Student: What is the target, and where does the binder sit?

Tutor: It is a hydrogenase maturation protease from Chromatiaceae. The site combines helical surface with neighboring loops, and an 89-residue minibinder lays two helices across it.

Student: The target sequence is: MPVLILGYGSPIRGDDAFGPLLAEQLEAEASDPRLRVHARHILTADLIPELLDCDRVIFLDAALDTAPGEIRCQRLDPSRAGGSSMAHFLDPRELLAWCEALYDHRPTAWLLSVGAASLDYASYRLSPEVARMIPAVRTHIERLLEQTPSDESRP

The starting binder is: MSYLERPELHLYLGRAFRETERRLKEEGIAPFTIYYFLDVYEFMAKRTVAAGRFTEEILEEVRRIAEAEPAPTPEDVQFFLDTLRDLLG

Predicted starting complex, target first:
């Protein structure tokens, strides 16, 4: 099963473009057959068929509840209420809740975020604080790709 | 109201978002204006879910917001509104 990567956000609102810009870069590289990558302005319920075809999904976004330029990687569970004040039309947790409620399918899901420094209408440009973190986010993605759903550490 | 109570509306709004984007691009509208209208679409979609359906009141709110940004031309705004009415009305 491929790993699905969904980068989402507004392309014109400064660091909110982080998710879709990184997703576009990964898609253009087309180098890993394990990946299916989409850039989206917003998350929509028509993405549910994509979720049905994967066991693992990585959401990429920018966050206001994380210090600018800091990376956060969170395991997600479905939630009807969402969870973030930056929630667009559908939050990743809400999309997962739809997928589970309608199709009884629950992929292992991660939200990989970078703290936004600016959301100004800055014409497709990331702040320096966010842009310099792209290599570290790519490293996190590689680490998630190497995990299995049942992978556990034991001393 | 819960998103889970209106699955058909969420699916419909998602499909209509993608069709709106496609039509704006094919019309040759400037990229900034397209993405601004798609931000406004997201506002409209949230209001539509809260109301349970797309209404003329919601469309009028969309008009006011779309017109507030100086970059869109009046023709672009009318094309966007006509598109929403066709897809959601």

Tutor: All structures and binding outcomes here are computed predictions, not measurements.

Student: I'll name binder residues first, then their target partners. What does P7D/R18W/P31I/Y35H do? Pro7 touches Trp98, Arg18 pairs with Asp46 near Arg40, Pro31 grazes Tyr124, and Tyr35 meets Pro11, Ile12, His41 and Tyr124.

Tutor: This mutant ranks higher and becomes the reference. Asp7 pairs with target Arg80, Trp18 lies against Arg40 and hydrogen-bonds to Thr44 and Asp46, and His35 hydrogen-bonds to Tyr124. Removing repulsion near Arg40 may help, though no replacement is isolated.

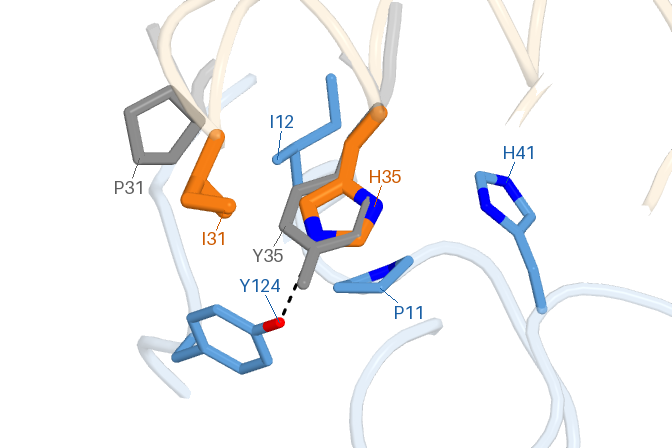
Y35H and P31I beside target Pro11, Ile12, His41 and Tyr124, with old side chains gray, new ones orange and target residues blue. The close-ups each come from a single predicted structure, whose polar contacts are dashed; the discussion ignores those that don't recur across predictions.

Student: And D7Y/L11Y/E42I? Asp7 pairs with Arg80, Leu11 touches Trp98, and Glu42 meets target Ile42 and hydrogen-bonds to Phe89's backbone.

Tutor: The predicted effect is positive, so these carry forward. Tyr7 covers target Ala45, Trp98 and Leu102, and Tyr11 meets Ala45 and Asp46. Burying that surface may outweigh losing the backbone bond at position 42.

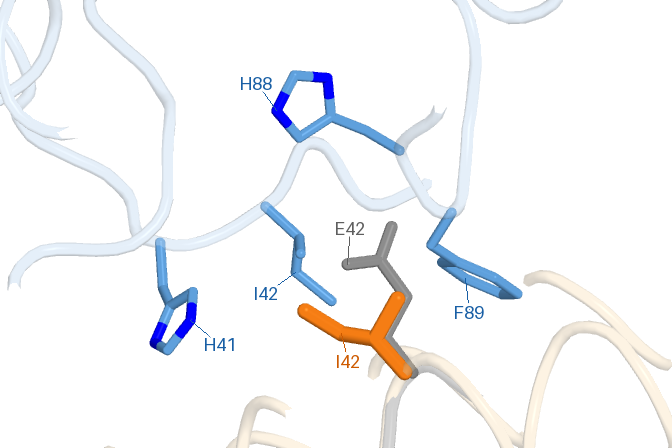
E42I beside target His41, Ile42, His88 and Phe89.

Student: What about Y11Q/L13P/H35W/D39L? Tyr11 touches Ala45 and Asp46, Leu13 touches Phe89, His35 hydrogen-bonds to Tyr124, and Asp39 to Ser10 and His41.

Tutor: It ranks far lower, with no reliable placement. Proline may disrupt the first helix, and leucine cannot supply aspartate's hydrogen bonds.

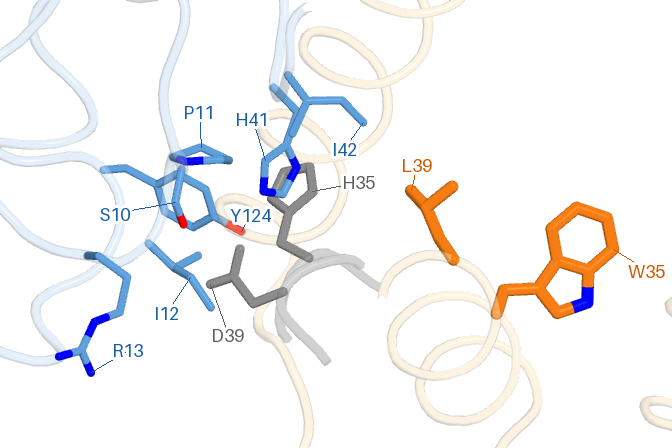
H35W and D39L, overlaid on the reference pose, near target Ser10, Ile12, His41 and Tyr124.

Student: How does F32I/Y36M fare? Phe32 rests on Ile12 and Tyr124, Tyr36 on Tyr121.

Tutor: It is expected to be a much weaker binder. Ile32 meets Ser123 instead, and Met36 meets Ile12. Rings probably cover these target loops better.

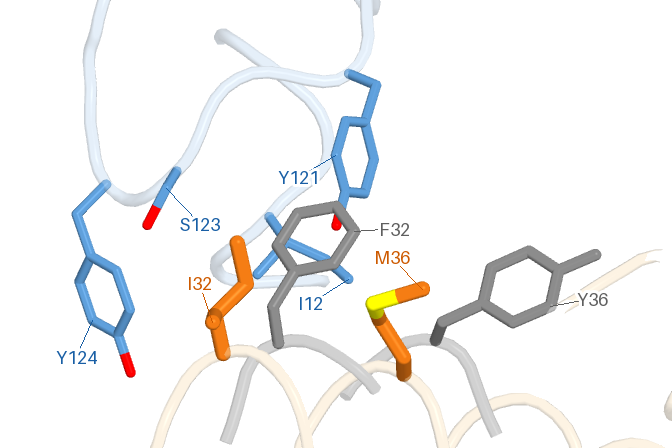
F32I and Y36M with target Ile12, Tyr121, Ser123 and Tyr124.

Student: And R6F/I31M/F32H? Arg6 forms a salt bridge with Glu94, Ile31 brushes Tyr124, and Phe32 contacts Ile12 and Tyr124.

Tutor: The predicted effect is strongly negative. Phe6 trades the bridge for contact with Trp98, while His32 only skims Tyr124. Lost charge pairing and lost hydrophobic contact could both matter.

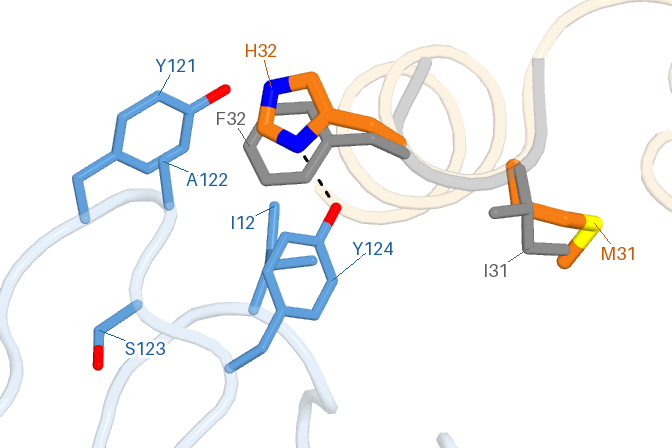
F32H and I31M near target Ile12, Tyr121 and Tyr124.

Student: What of Y3Q/Y7M/F17L/K46L? Both tyrosines touch Trp98, Phe17 lies on target His41 and Ile42, and Lys46 on Phe89.

Tutor: By the model, it is far less likely to bind. There is no dependable pose to interpret, but removing three rings plausibly strips away packing.

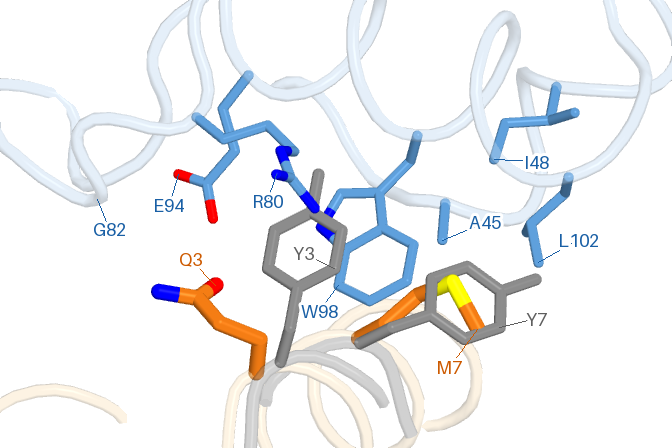
Y7M and Y3Q with target Ala45, Arg80, Trp98 and Leu102.

Student: And Y11L/I42E? Tyr11 touches Ala45 and Asp46, while binder Ile42 touches target Ile42 and Phe89.

Tutor: This pair is predicted to be beneficial and gives the new reference. Leu11 keeps the same partners, and Glu42 regains the bond to Phe89's backbone, a likely advantage. Both are reversions, so only D7Y separates this design from the first mutant, which isolates Tyr7 as favorable.

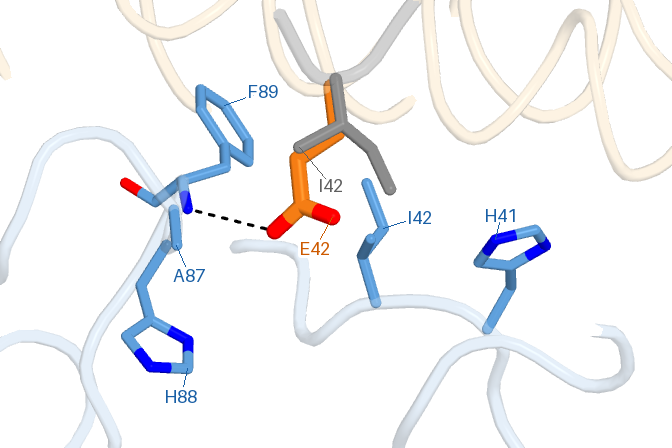
I42E beside target Ile42, His88 and Phe89.

Student: What does Y3F/L38N do? Tyr3 touches Arg80 and hydrogen-bonds to Trp98, and Leu38 touches His41.

Tutor: It is predicted to be about neutral, so the reference stays. Phe3 keeps its neighbors and adds Ala97 and Ala101, and Asn38 still meets His41. Elsewhere, binder Trp18 loses Thr44, so gains and losses may cancel.

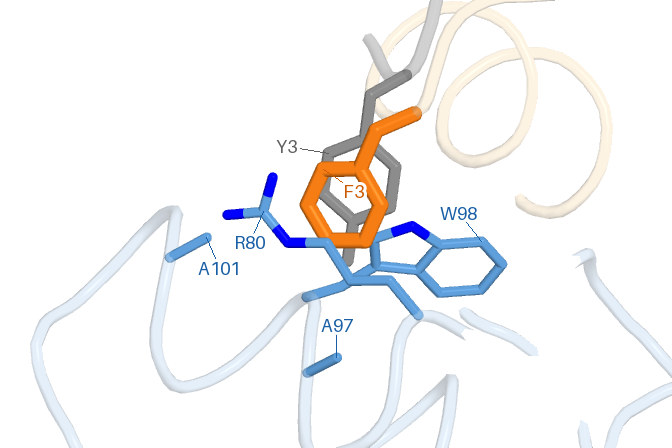
Y3F among target Arg80, Ala97, Trp98 and Ala101.

Student: And R6V/F32L/L38Q/D39I? Arg6 pairs with Glu94, Phe32 meets Ile12 and Tyr121, Leu38 touches His41, and Asp39 bonds to Ser10 and His41.

Tutor: This mutant ranks much lower and cannot be placed with confidence. Valine and isoleucine cannot reproduce those polar links, which may contribute.

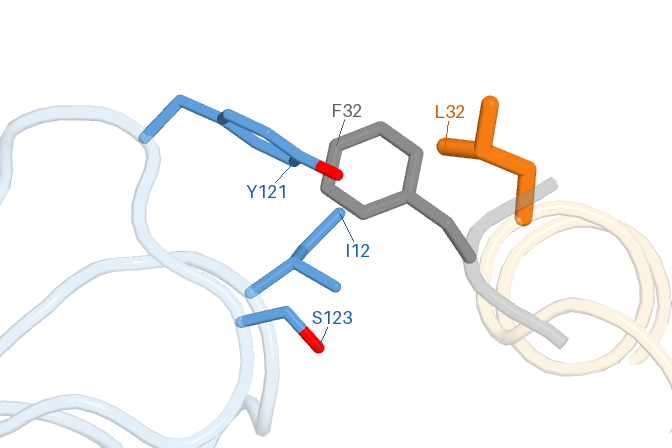
F32L near target Ile12, Tyr121 and Ser123.

Student: How about D39H/K46T? Asp39 has those same hydrogen bonds, and Lys46 runs along Ala87, His88 and Phe89.

Tutor: A weaker binder is expected. His39 touches Arg13 instead, and Thr46 hardly reaches the target loop. Both the carboxylate and lysine's length may be missed.

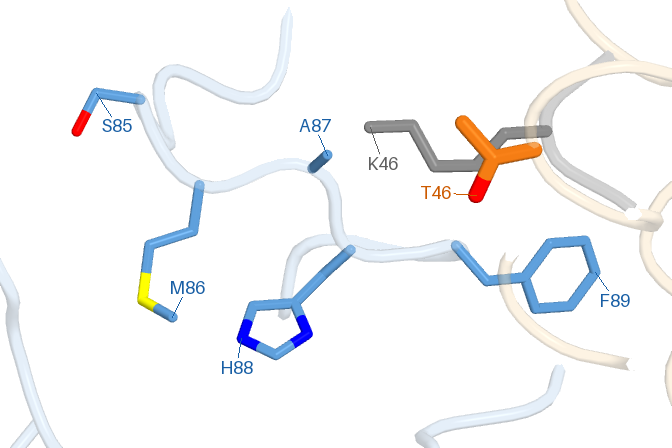
K46T beside target Ala87, His88 and Phe89.

Student: And Y7V/H10L/G14Y/K46L? Tyr7 contacts target Ala45, Ile48, Trp98 and Leu102, His10 spans Phe89 and Trp98, Gly14 grazes Thr44, and Lys46 lines the Phe89 loop.

Tutor: The set is predicted to be strongly deleterious, and its pose is uncertain. Valine may underfill the hydrophobic patch, while Tyr14 may crowd the interface.

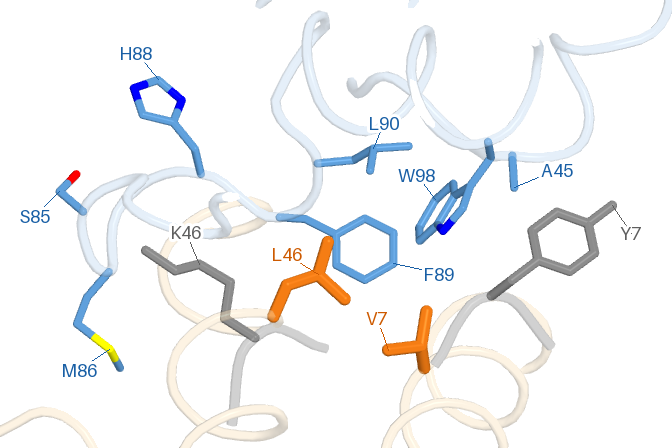
K46L and Y7V, overlaid on the reference pose, near target Ala45, His88, Phe89 and Trp98.

Student: What happens with F17I/F32T/H35S? Phe17 covers target His41 and Ile42, Phe32 covers Ile12 and Tyr121, and His35 meets Pro11 and Ile12.

Tutor: It ranks lower. Ile17 loses His41, Thr32 makes only glancing contacts, and Ser35 loses Pro11 but hydrogen-bonds to Tyr124. The smaller side chains probably bury less of the loops.

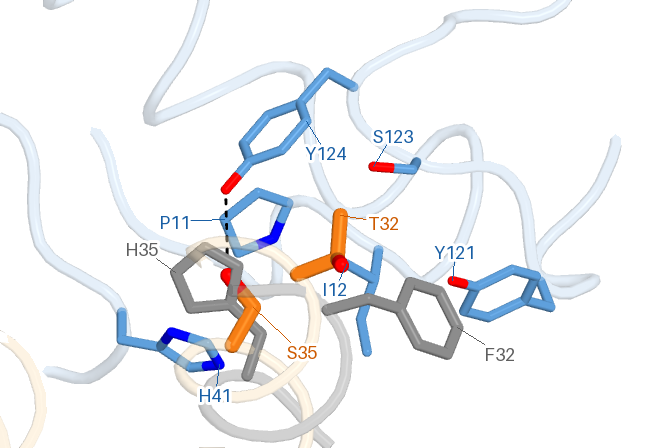
H35S and F32T with target Pro11, Ile12, Tyr121 and Tyr124.

Student: And H10W/Y36V? His10 touches Phe89 and Trp98, and Tyr36 touches Tyr121.

Tutor: Binding is much less likely, by the model. Trp10 reaches further, adding target Thr44, Ala45, Leu90 and Leu95, but Val36 leaves Tyr121 for Ile12, and binder Tyr3 loses its hydrogen bond to Trp98. Extra contact need not mean better fit, and either replacement could be responsible.

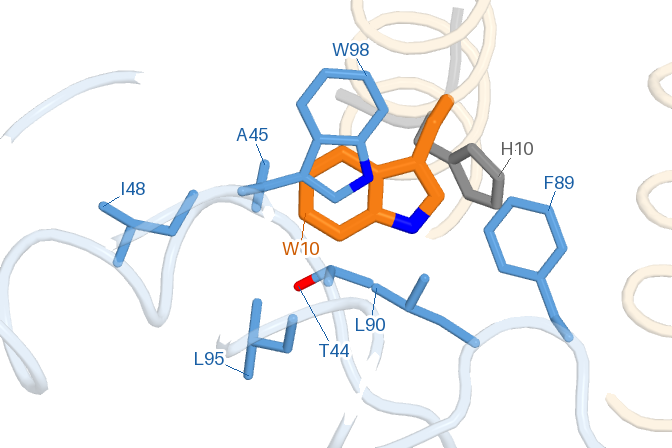
H10W among target Thr44, Phe89, Leu90, Leu95 and Trp98.

Student: What about Y3E/Y7I/E42L/R47M? Tyr3 meets Arg80 and Trp98, Tyr7 fills the patch beside Trp98, Glu42 bonds to Phe89, and Arg47 has no consistent partner.

Tutor: A large negative effect is predicted. Glu3 keeps only a hydrogen bond to Trp98, Ile7 loses target Ala45 and Ile48, and Leu42 loses Phe89. Coverage of both helical patch and loop appears to suffer.

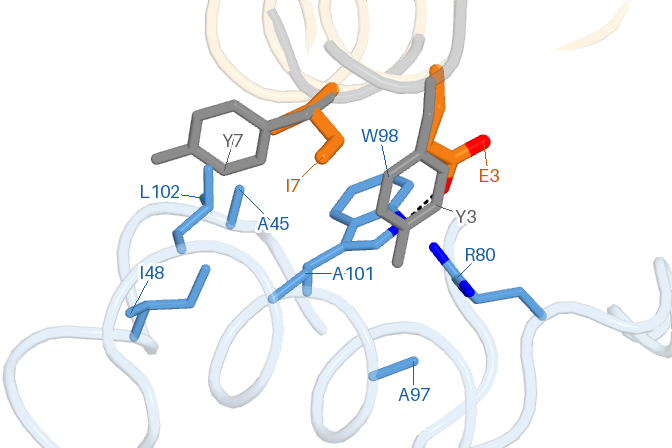
Y7I and Y3E near target Ala45, Ile48, Arg80, Trp98 and Leu102.

Student: And Y3A/Y7R/H10Y/E42D? Tyr3, Tyr7 and His10 surround target Trp98, while Glu42 holds Phe89's backbone.

Tutor: It ranks far below the reference. Ala3 has no lasting contact, and Arg7 retains only Trp98 and Leu102. Tyr10 adds Leu90 and Asp42 preserves the backbone bond, so the lost tyrosines seem the likelier cause.

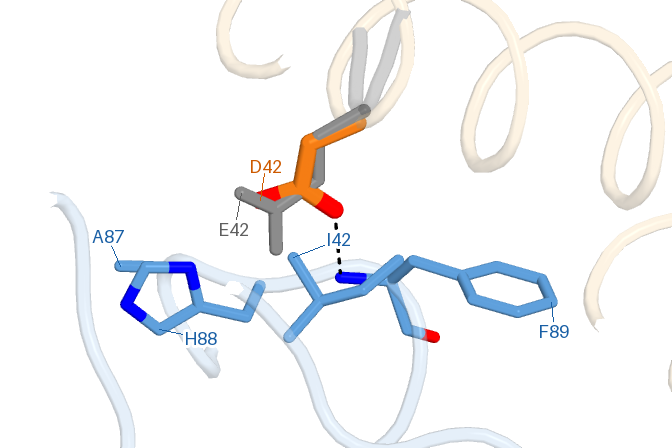
E42D beside target Ile42, Ala87, His88 and Phe89.

Student: How does R6Q/D39G/K46A fare? Arg6 pairs with Glu94, Asp39 bonds to Ser10 and His41, and Lys46 follows the Phe89 loop.

Tutor: Much weaker binding is expected. Gln6, Gly39 and Ala46 merely brush target Trp98, His41 and Phe89, respectively. They presumably lack the charge or reach for the former interactions.

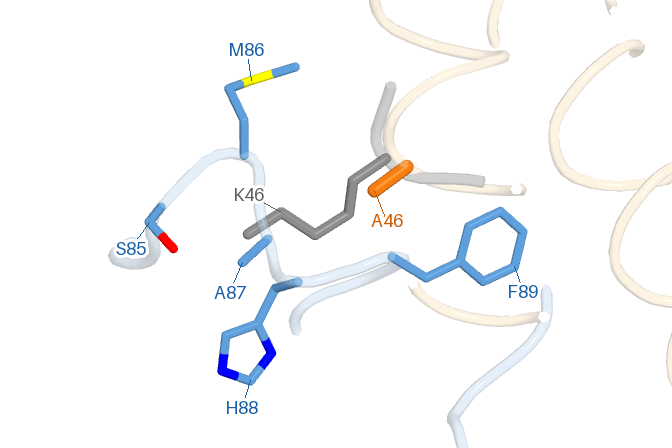
K46A with target Ala87, His88 and Phe89.

Student: And Y7S/H10W/F17I/E42V? Tyr7 and His10 touch Trp98, Phe17 meets target His41 and Ile42, and Glu42 bonds to Phe89.

Tutor: The predicted effect is sharply negative, with no trustworthy arrangement. Losing rings at binder positions 7 and 17 might contribute, but contacts cannot settle it.

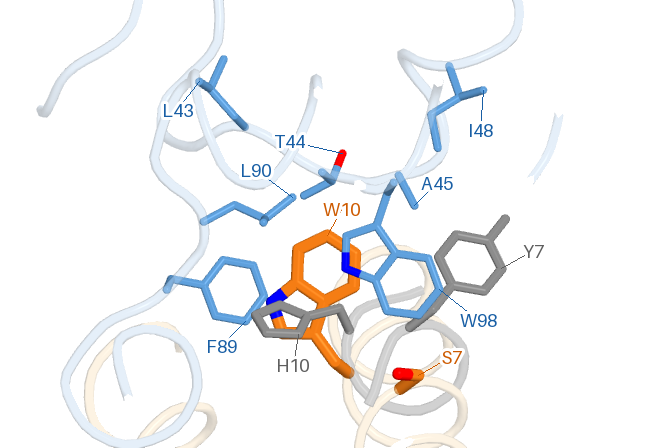
H10W and Y7S near target Thr44, Ala45, Phe89 and Trp98.

Student: What does G14L/F17Y do? Gly14 skims Thr44, and Phe17 rests on target His41 and Ile42.

Tutor: It is predicted to be highly deleterious. Leu14 meets target Thr44 and Ala45, but Tyr17 loses His41, Leu11 loses Ala45 and Asp46, and Trp18 loses Arg40. Added bulk may wedge the binder's first helix away.

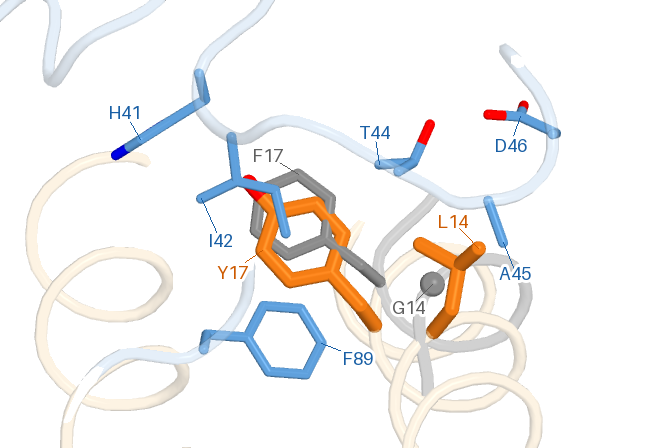
F17Y and G14L beside target His41, Ile42, Thr44 and Ala45.

Student: Which design ranks highest overall?

Tutor: The reference reached through Y11L/I42E, which differs from the start by P7Y/R18W/P31I/Y35H. It ranks far higher than the start, with a confidently predicted interface. Its sequence is: MSYLERYELHLYLGRAFWETERRLKEEGIAIFTIHYFLDVYEFMAKRTVAAGRFTEEILEEVRRIAEAEPAPTPEDVQFFLDTLRDLLG

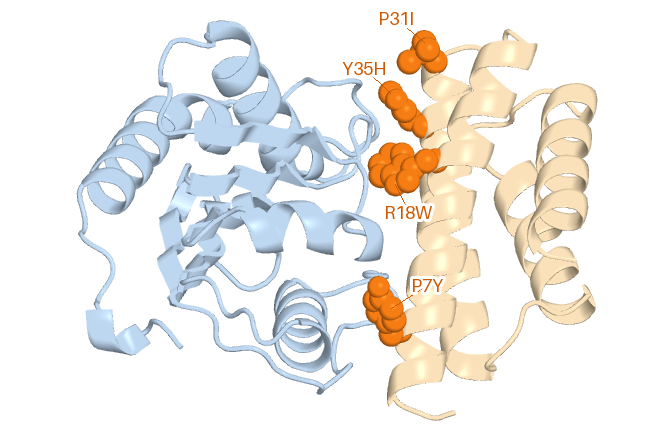
The final complex, with target pale blue, binder pale orange and side chains that differ from the start as orange spheres.

Student: So what does this target want from a binder?

Tutor: On the first helix, the predictions favor rings around target Trp98. Tyr7 has the clearest support, alongside His10 and tyrosine or phenylalanine at position 3. They also favor Arg6 opposite Glu94, Phe17 against His41, and uncharged Trp18 beside Arg40.

On the second helix, they favor aromatic Phe32, His35 and Tyr36 over the target's Ile12 and Tyr121 loops, Asp39 hydrogen-bonding to Ser10 and His41, Glu42 reaching Phe89's backbone, and a long Lys46 along that loop.

They disfavor shrinking those rings or removing Asp39's carboxylate, and possibly bulk at position 14 or a mid-helix proline. Most of these preferences are inferred from replacements made together.